The target is a DUF4174 domain-containing protein from Taibaiella.

Target sequence: MLNNEYSNLNKVLFNNSKLIENKNNIEKNISEGLLTFRTLVIISPFINETEESAQLEKILAACKLQSNDYNVSVLTNDWSYFRNAASIKEILLFGVSEKDLNLNILMPFNQVIRFDNRVWIKSSSIAEMMKSQEIKNNLWQNALKPHFLG

Starting minibinder sequence: SDIKVKIESHEGNLFYIEYEKDNKIYYAIVDLKEEEVFFASGPDNKPISEEDIKIIIEQVKKLQ

Modelled complex:
């Protein structure tokens, strides 16, 4: 009775104008094992929210991810938050390092790393990608394209 | 320079293409709405010149 309504999972999904979800809803859904998205995107806070969110949406669209396939979280959340969510198949870290998440592993930039039965891809912040086509192309060629498009 | 473009697929305004330049094969995603090469990959990681970007976008427009 207390948790028979799992409708709050829809509140984790983004509409086109908002990529960052309400922290309280995410915490509740994780503790109840209700998360269904496959791709977790952890970002550093945006400097220019409109431009950087549009860039991120285009990156994820290029990976052929639909809006209900992923969740974007700003790095104010510990990885322990998401650790027990079995649906999460891959984690993308943009402007975030494995040290920020208290992980005892080494993640080189722009590489597919397999850890904890998941794929991890670390890269520069969205703002840095917007300033450097070379960074974007390295991320695409070495990690995103091989993993998502095969 | 001679650039030959082939469209492999698209989703909305994102066009997944192959292009050949100097006997090398490259792959790219073109955003036709913003008229940019959004992602590219190939045998080297040199940026695409502005002239080549215009040529690629022009060919994608003609082929679609």
């Amino acid at each position: 009775m207390l948790n028979n309504e799992y409708s709050n999972l829809n509140k984790v999904l983004f509409n086109n104008s908002k990529l960052i979800e309400n922290k309280n809803n995410i915490e509740k859904n994780i503790s109840e094992g209700l998360l269904t998205f496959r791709t977790l995107v952890i970002i550093s806070p945006f400097i220019n929210e409109t431009e950087e969110s549009a860039q991120l949406e285009k990156i994820l669209a290029a990976c052929k991810l639909q809006s209900n396939d992923y969740n974007v979280s700003v790095l104010t959340n510990d990885w322990s938050y998401f650790r027990n969510a079995a649906s999460i198949k891959e984690i993308l870290l943009f402007g975030v390092s494995e040290k920020d998440l208290n992980l005892n592993i080494l993640m080189p930039f722009n590489q597919v790393i397999r850890f904890d039965n998941r794929v991890w891809i670390k890269s520069s912040s969205i703002a840095e990608m917007m300033k450097s086509q070379e960074i974007k192309n390295n991320l695409w060629q070495n990690a995103l394209k091989p993993h998502f498009l095969g | 320079s001679d650039i030959k473009v082939k469209i492999e697929s698209h989703e909305g305004n994102l066009f997944y293409i192959e292009y050949e330049k100097d006997n090398k094969i490259y792959y790219a995603i073109v955003d036709l709405k913003e008229e940019e090469v959004f992602f590219a990959s190939g045998p080297d990681n040199k940026p695409i010149s502005e002239e080549d970007i215009k040529i690629i976008i022009e060919q994608v427009k003609k082929l679609q």

All structures and outcomes here are computed, and no statement about binding has been checked by experiment.

The first variant, Y16V+N45K, is predicted to be severely damaging. In the starting design, Tyr16 on the binder's second strand hydrogen-bonds to the backbone of target Ala62 and rests against Lys64 and Leu149, while Asn45, in a loop, only grazes target Glu134 and Asn138. The variant has no reliable binding pose. Valine lacks tyrosine's reach and hydroxyl, a plausible cause, although Lys45 may contribute.

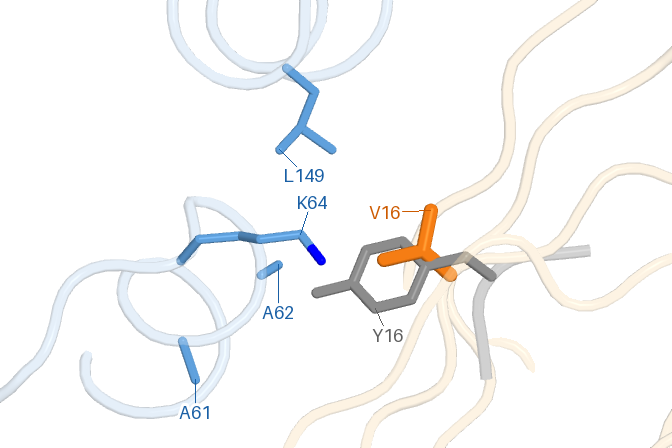
Y16V beside target Ala61, Ala62, Lys64 and Leu149, with the old side chain gray, the new one orange and target residues blue. Dashes in these pictures mark polar contacts in a single prediction; the text counts only contacts that most of the models share.

N45I is predicted to be advantageous. The loop residue trades its glancing contacts for packing against target Gln141, whose methylene groups probably suit a nonpolar neighbor. This variant becomes the working design.

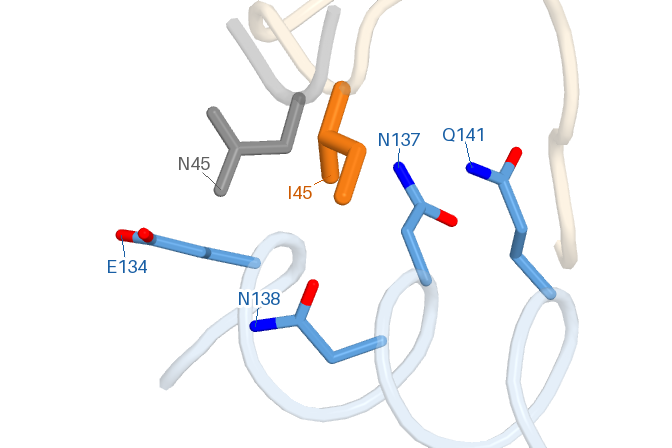
N45I with target Glu134, Asn137, Asn138 and Gln141.

For F39I+I45F, the prediction is heavy damage. Phe39, on the binder's fourth strand, sits against target Ile59, Ala62, Lys136 and Trp140, a largely hydrophobic patch. With isoleucine there and a ring replacing Ile45 beside target Gln141, no convincing complex forms. Isoleucine may fill the patch poorly, but the two effects cannot be separated.

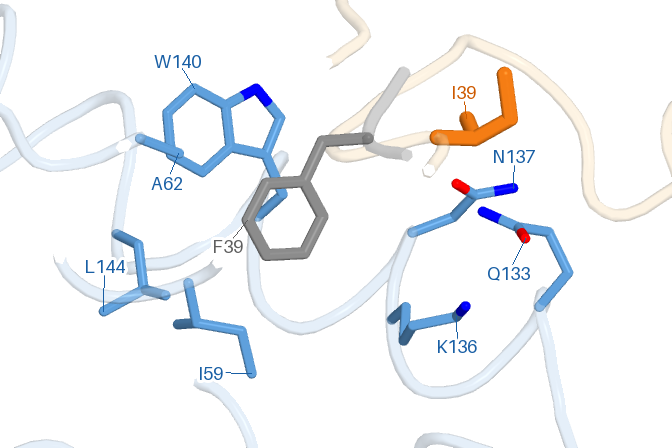
F39I among target Ile59, Ala62, Lys136 and Trp140.

F38Y+F39Y is predicted to be very damaging. Binder Phe38 lies against target Gln55, Lys58, Ile59 and Lys136, and its backbone hydrogen-bonds to Gln133 and Lys136. Adding a hydroxyl to both this ring and Phe39 leaves the pose uncertain, perhaps because these snug sites lack room or partners for polar groups.

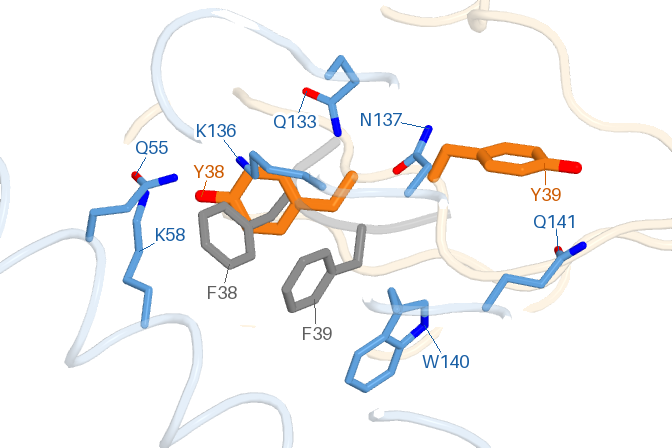
F38Y+F39Y laid onto the earlier pose, near target Gln55, Lys58, Lys136 and Trp140.

I45L is predicted to be tolerated, with no real change. Leucine keeps the packing on target Gln141 and also reaches Asn138, so the exact branching seems unimportant here. The working design retains Ile45.

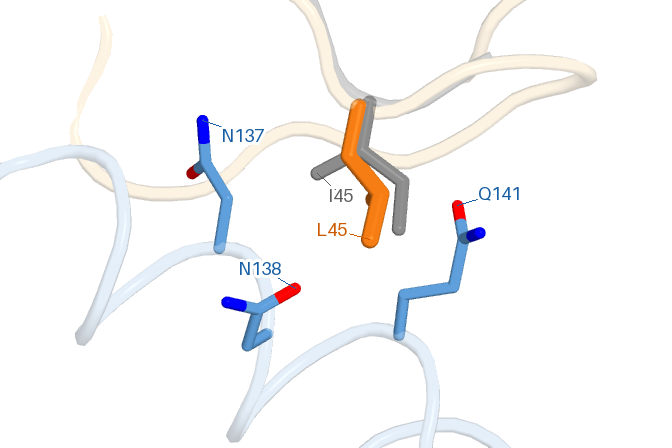
I45L with target Asn137, Asn138 and Gln141.

Severe damage is predicted for S41T. Ser41, on the fourth strand, touches target Gln141, and threonine touches both Gln141 and Trp140. The contacts do not explain the loss, though the extra methyl group may crowd a close fit.

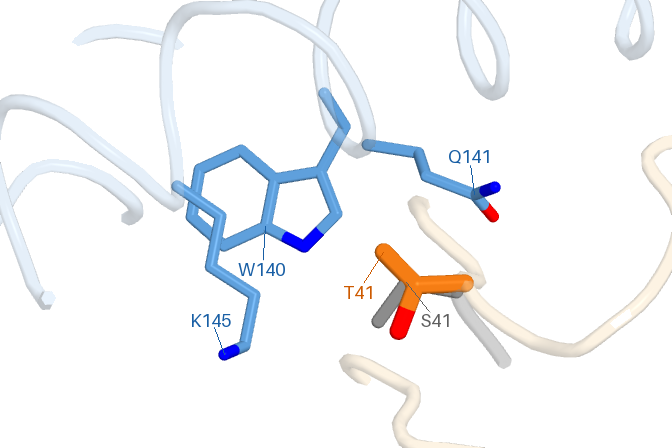
S41T with target Trp140, Gln141 and Lys145.

E36L+F39P is predicted to be highly damaging. Leucine cannot make the salt bridge from binder Glu36 to target Lys58. Proline removes the Phe39 ring from its hydrophobic patch and, lacking a backbone NH, tends to disrupt strands. Either could explain why no dependable pose emerges.

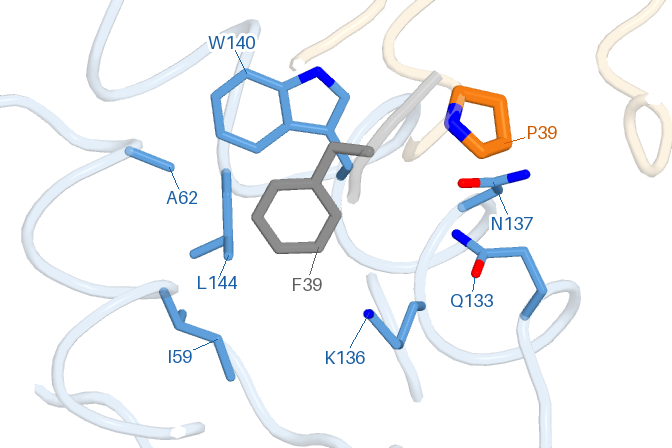
F39P laid onto the earlier pose, near target Ile59, Ala62, Lys136 and Trp140.

F38Q+A40R is also predicted to do great damage, and its placement on the target is unresolved. Glutamine makes position 38 polar where Phe38 covered target Ile59. Ala40, whose backbone hydrogen-bonds to target Asn137, gives way to a long, positive side chain that may fit badly on this lysine-bearing surface.

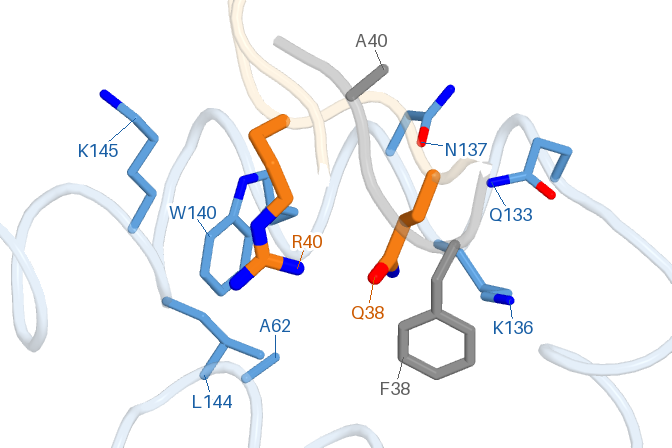
F38Q+A40R laid onto the earlier pose, near target Lys136, Asn137, Trp140 and Lys145.

The prediction for L14Q+F38M is strongly damaging. Leu14, on the second strand, packs against target Lys58, Ala61 and Ala62; glutamine still touches both alanines and hydrogen-bonds to the backbone of Lys58 and Ala62. Met38 keeps only the Lys58 packing and the backbone bond to Gln133. Elsewhere, binder Glu11 gains a salt bridge to target Lys64, and Tyr16 loses a hydrogen bond to the target's Ala61 backbone. The new polar contacts apparently cannot replace the lost hydrophobic cover.

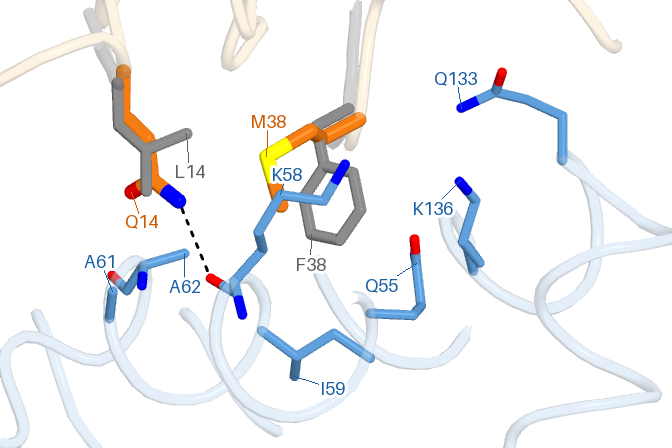
L14Q+F38M among target Gln55, Lys58, Ile59, Ala61 and Ala62.

A40N+I45D is predicted to be very damaging. Asn40 keeps the backbone bond to target Asn137 and adds another hydrogen bond to it, while Asp45 only brushes Gln141, where isoleucine packed. The cost may lie in that lost packing, in a negative charge near target Glu134, or in the larger residue at 40.

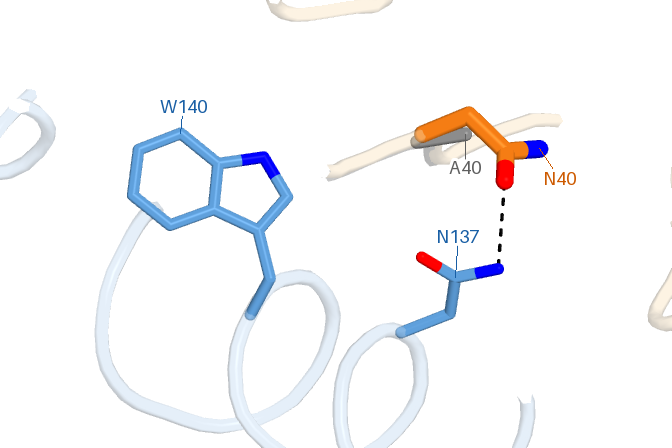
A40N with target Asn137 and Trp140.

On its own, I29A is predicted to be severely damaging. Ile29 extends from the binder's third strand to target Ala62 and Trp140, whereas alanine makes no lasting contact. The shorter side chain probably leaves a gap beside the tryptophan.

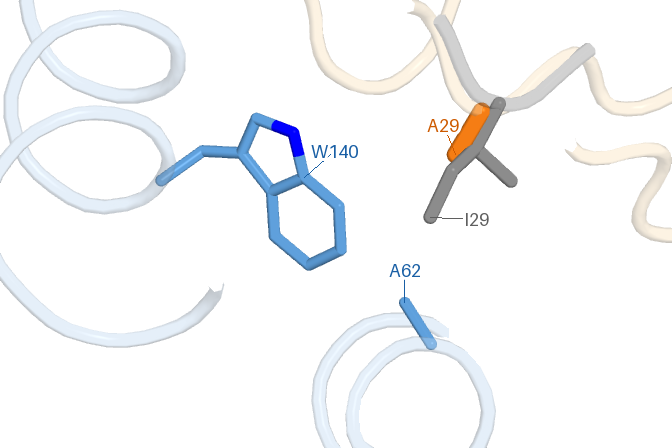
I29A with target Ala62 and Trp140.

F38E brings a prediction of heavy damage and no trustworthy pose. Although target Lys58 and Lys136 could complement a negative charge, Phe38 packs against them and against Ile59. The site seems to want a nonpolar surface more than a counter-charge.

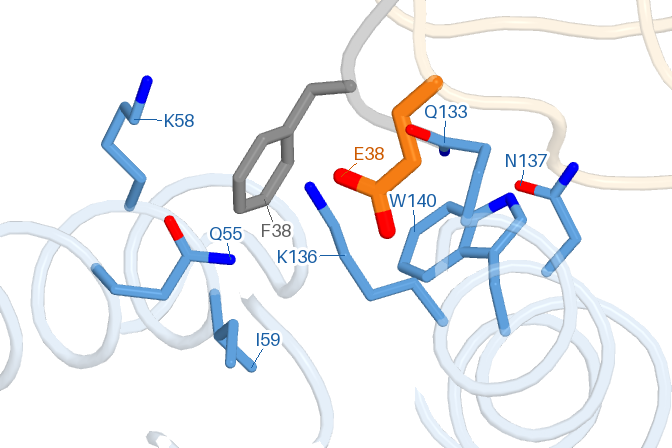
F38E laid onto the earlier pose, near target Gln55, Lys58, Ile59 and Lys136.

F39Y alone is predicted to be highly damaging. A single added hydroxyl is enough to leave the complex ill-defined, suggesting that the patch around target Ile59, Ala62 and Trp140 cannot accommodate a longer, polar-tipped ring. This substitution could account for the F38Y+F39Y result by itself.

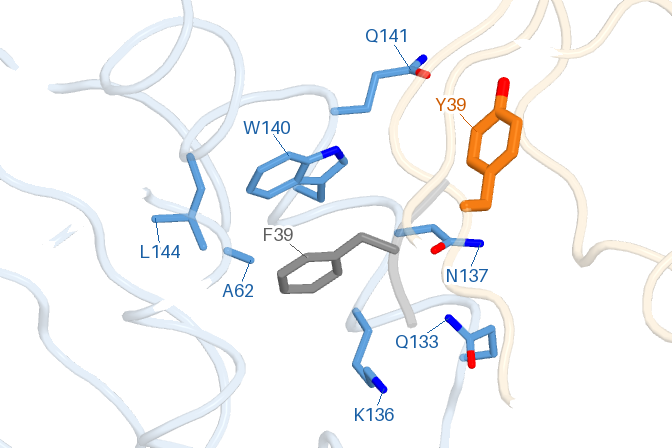
F39Y laid onto the earlier pose, near target Ala62, Lys136, Trp140 and Leu144.

E36H is predicted to be very damaging as well. Histidine, shorter and mostly uncharged, cannot reproduce the salt bridge from Glu36 to target Lys58, and no credible pose remains. That charge pair probably helps anchor the fourth strand.

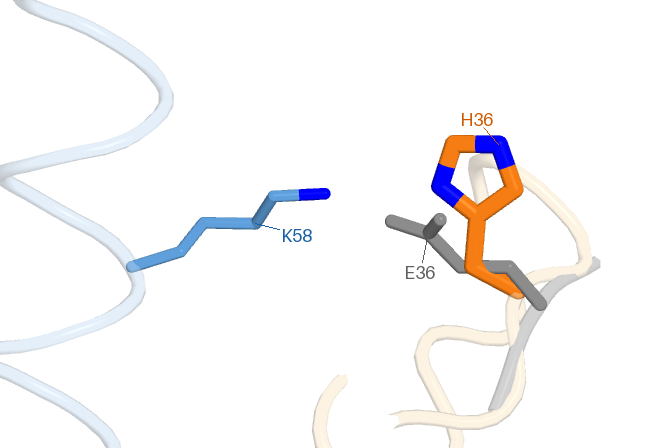
E36H laid onto the earlier pose, beside target Lys58.

I29V+F38L is predicted to be advantageous. Val29 gives up target Ala62 but, unlike alanine, still reaches Trp140. Leu38 retains packing on target Lys58 and Ile59 and the backbone bond to Gln133, losing the contacts with Gln55 and Lys136. In the binder's loop, Ile45 gains a backbone bond to target Asn137 and Pro47 settles against Gln133, while Tyr16 loses its bond to target Ala61. Slightly smaller hydrophobic residues may let the loop seat more closely, though neither substitution can be credited alone. Both enter the working design.

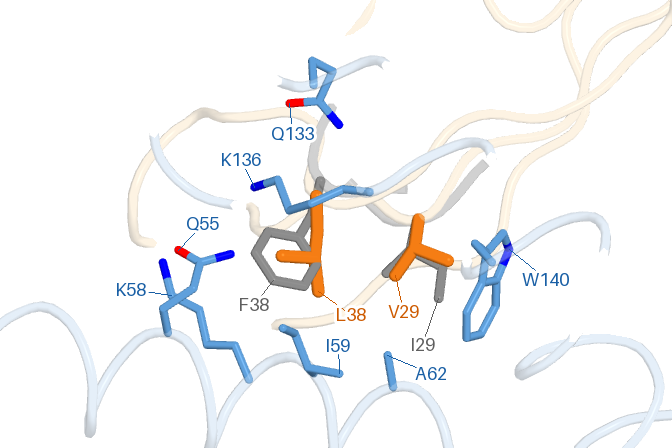
I29V+F38L among target Lys58, Ile59, Ala62 and Trp140.

L38F+I45N, which restores two starting residues, is predicted to be tolerated, with neither gain nor loss. Phe38 recovers its contacts with target Gln55 and Lys136. Asn45 hydrogen-bonds to target Asn138, replacing isoleucine's packing on Glu134 and Asn138 and its backbone bond to Asn137. Binder Leu14 and Asp31 regain packing on target Lys58 and Tyr16 its bond to Ala61, but Pro47 leaves Gln133. These exchanges appear to balance, and the working design keeps Leu38 and Ile45.

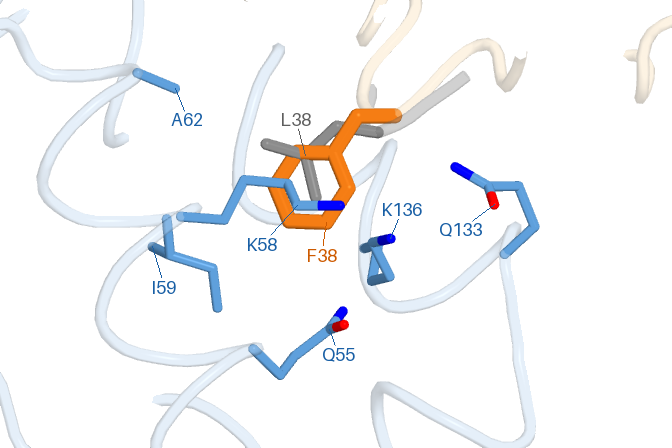
L38F among target Gln55, Lys58, Ile59 and Lys136.

An advantage is predicted for P47E+I48V. Glu47 keeps proline's packing on target Gln133 and extends to Glu134, despite their like charges. Val48 forms a backbone bond to Gln133, where Ile48 had no stable contact. Binder Lys46 now packs on target Glu134, Glu11 forms a salt bridge with Lys64, and the Leu38 backbone bond moves from Gln133 to Lys136. Ile45 loses its hold on target Asn137 and Asn138. Removing proline may free the loop to follow the target helix, but the substitutions are not tested separately. Both are carried forward.

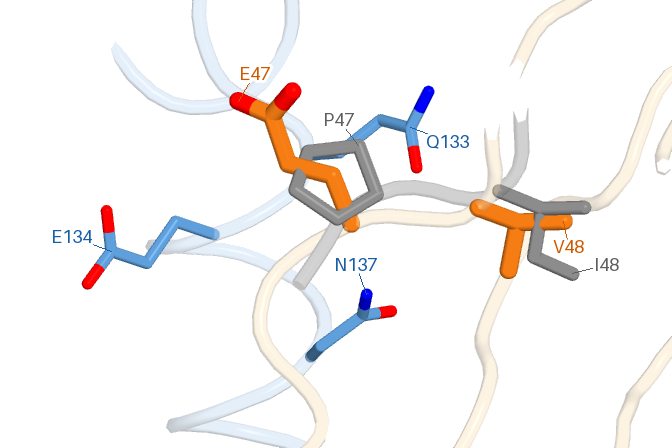
P47E+I48V with target Gln133, Glu134 and Asn137.

L38A+V48I is predicted to be severely damaging. Ala38 no longer packs on target Lys58, and its backbone bond switches from Lys136 to Gln133. Ile48 loses valine's backbone bond to Gln133. The binder shifts, pulling its Glu11 from target Lys64 and its Glu47 from Gln133. Since earlier working designs carry Ile48, the undersized alanine is the likelier cause, though it is not isolated.

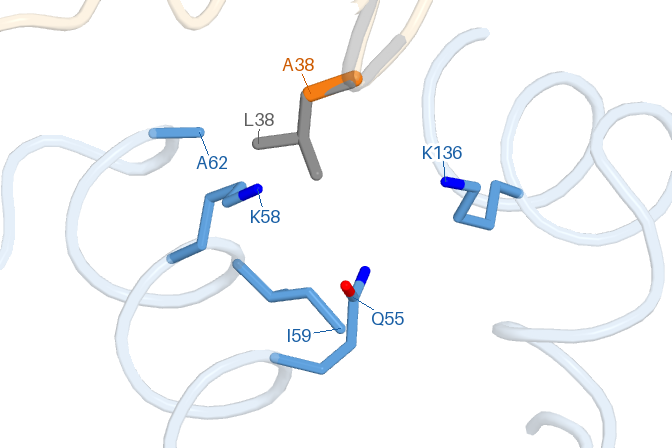
L38A among target Gln55, Lys58, Ile59, Ala62 and Lys136.

The best design combines I29V+F38L+N45I+P47E+I48V. It is predicted to be far better than the start, with a confidently modelled interface.

Final sequence: SDIKVKIESHEGNLFYIEYEKDNKIYYAVVDLKEEEVLFASGPDIKEVSEEDIKIIIEQVKKLQ

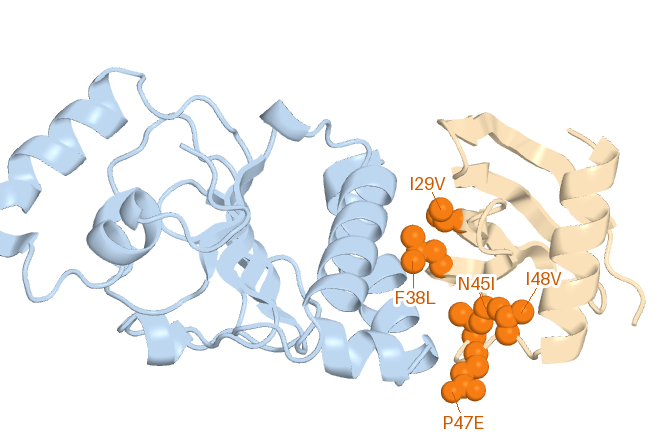
The final complex, with the target pale blue, the binder pale orange and side chains that differ from the start as orange spheres.

The predictions favor a binder with a closely fitted hydrophobic center. Position 39 prefers phenylalanine against target Ile59, Ala62, Lys136 and Trp140, and even tyrosine is disfavored. Position 29 needs enough bulk to reach Trp140, as valine or isoleucine provides. Position 38 takes leucine or phenylalanine beside target Lys58; glutamate is damaging there, as are the combinations containing alanine, glutamine, methionine or tyrosine. Binder Leu14 and Tyr16, which cover target Ala61, Ala62 and Leu149, are best retained, although each is replaced only alongside another substitution.

Around this center, the predictions favor acidic residues facing target lysines: Glu36 and Asp31 at Lys58, and Glu11 at Lys64, with direct evidence only for Glu36. Small residues suit binder positions 40 and 41, where the neighboring backbone bonds to target Asn137 and Gln141. The loop does well with isoleucine or leucine at 45, and with Glu47 and Val48 together along target Gln133 and Glu134. Designs should avoid polar groups or cavities in the hydrophobic center, loss of the Glu36 salt bridge, and added bulk at 41, even when a substitution appears to add contacts.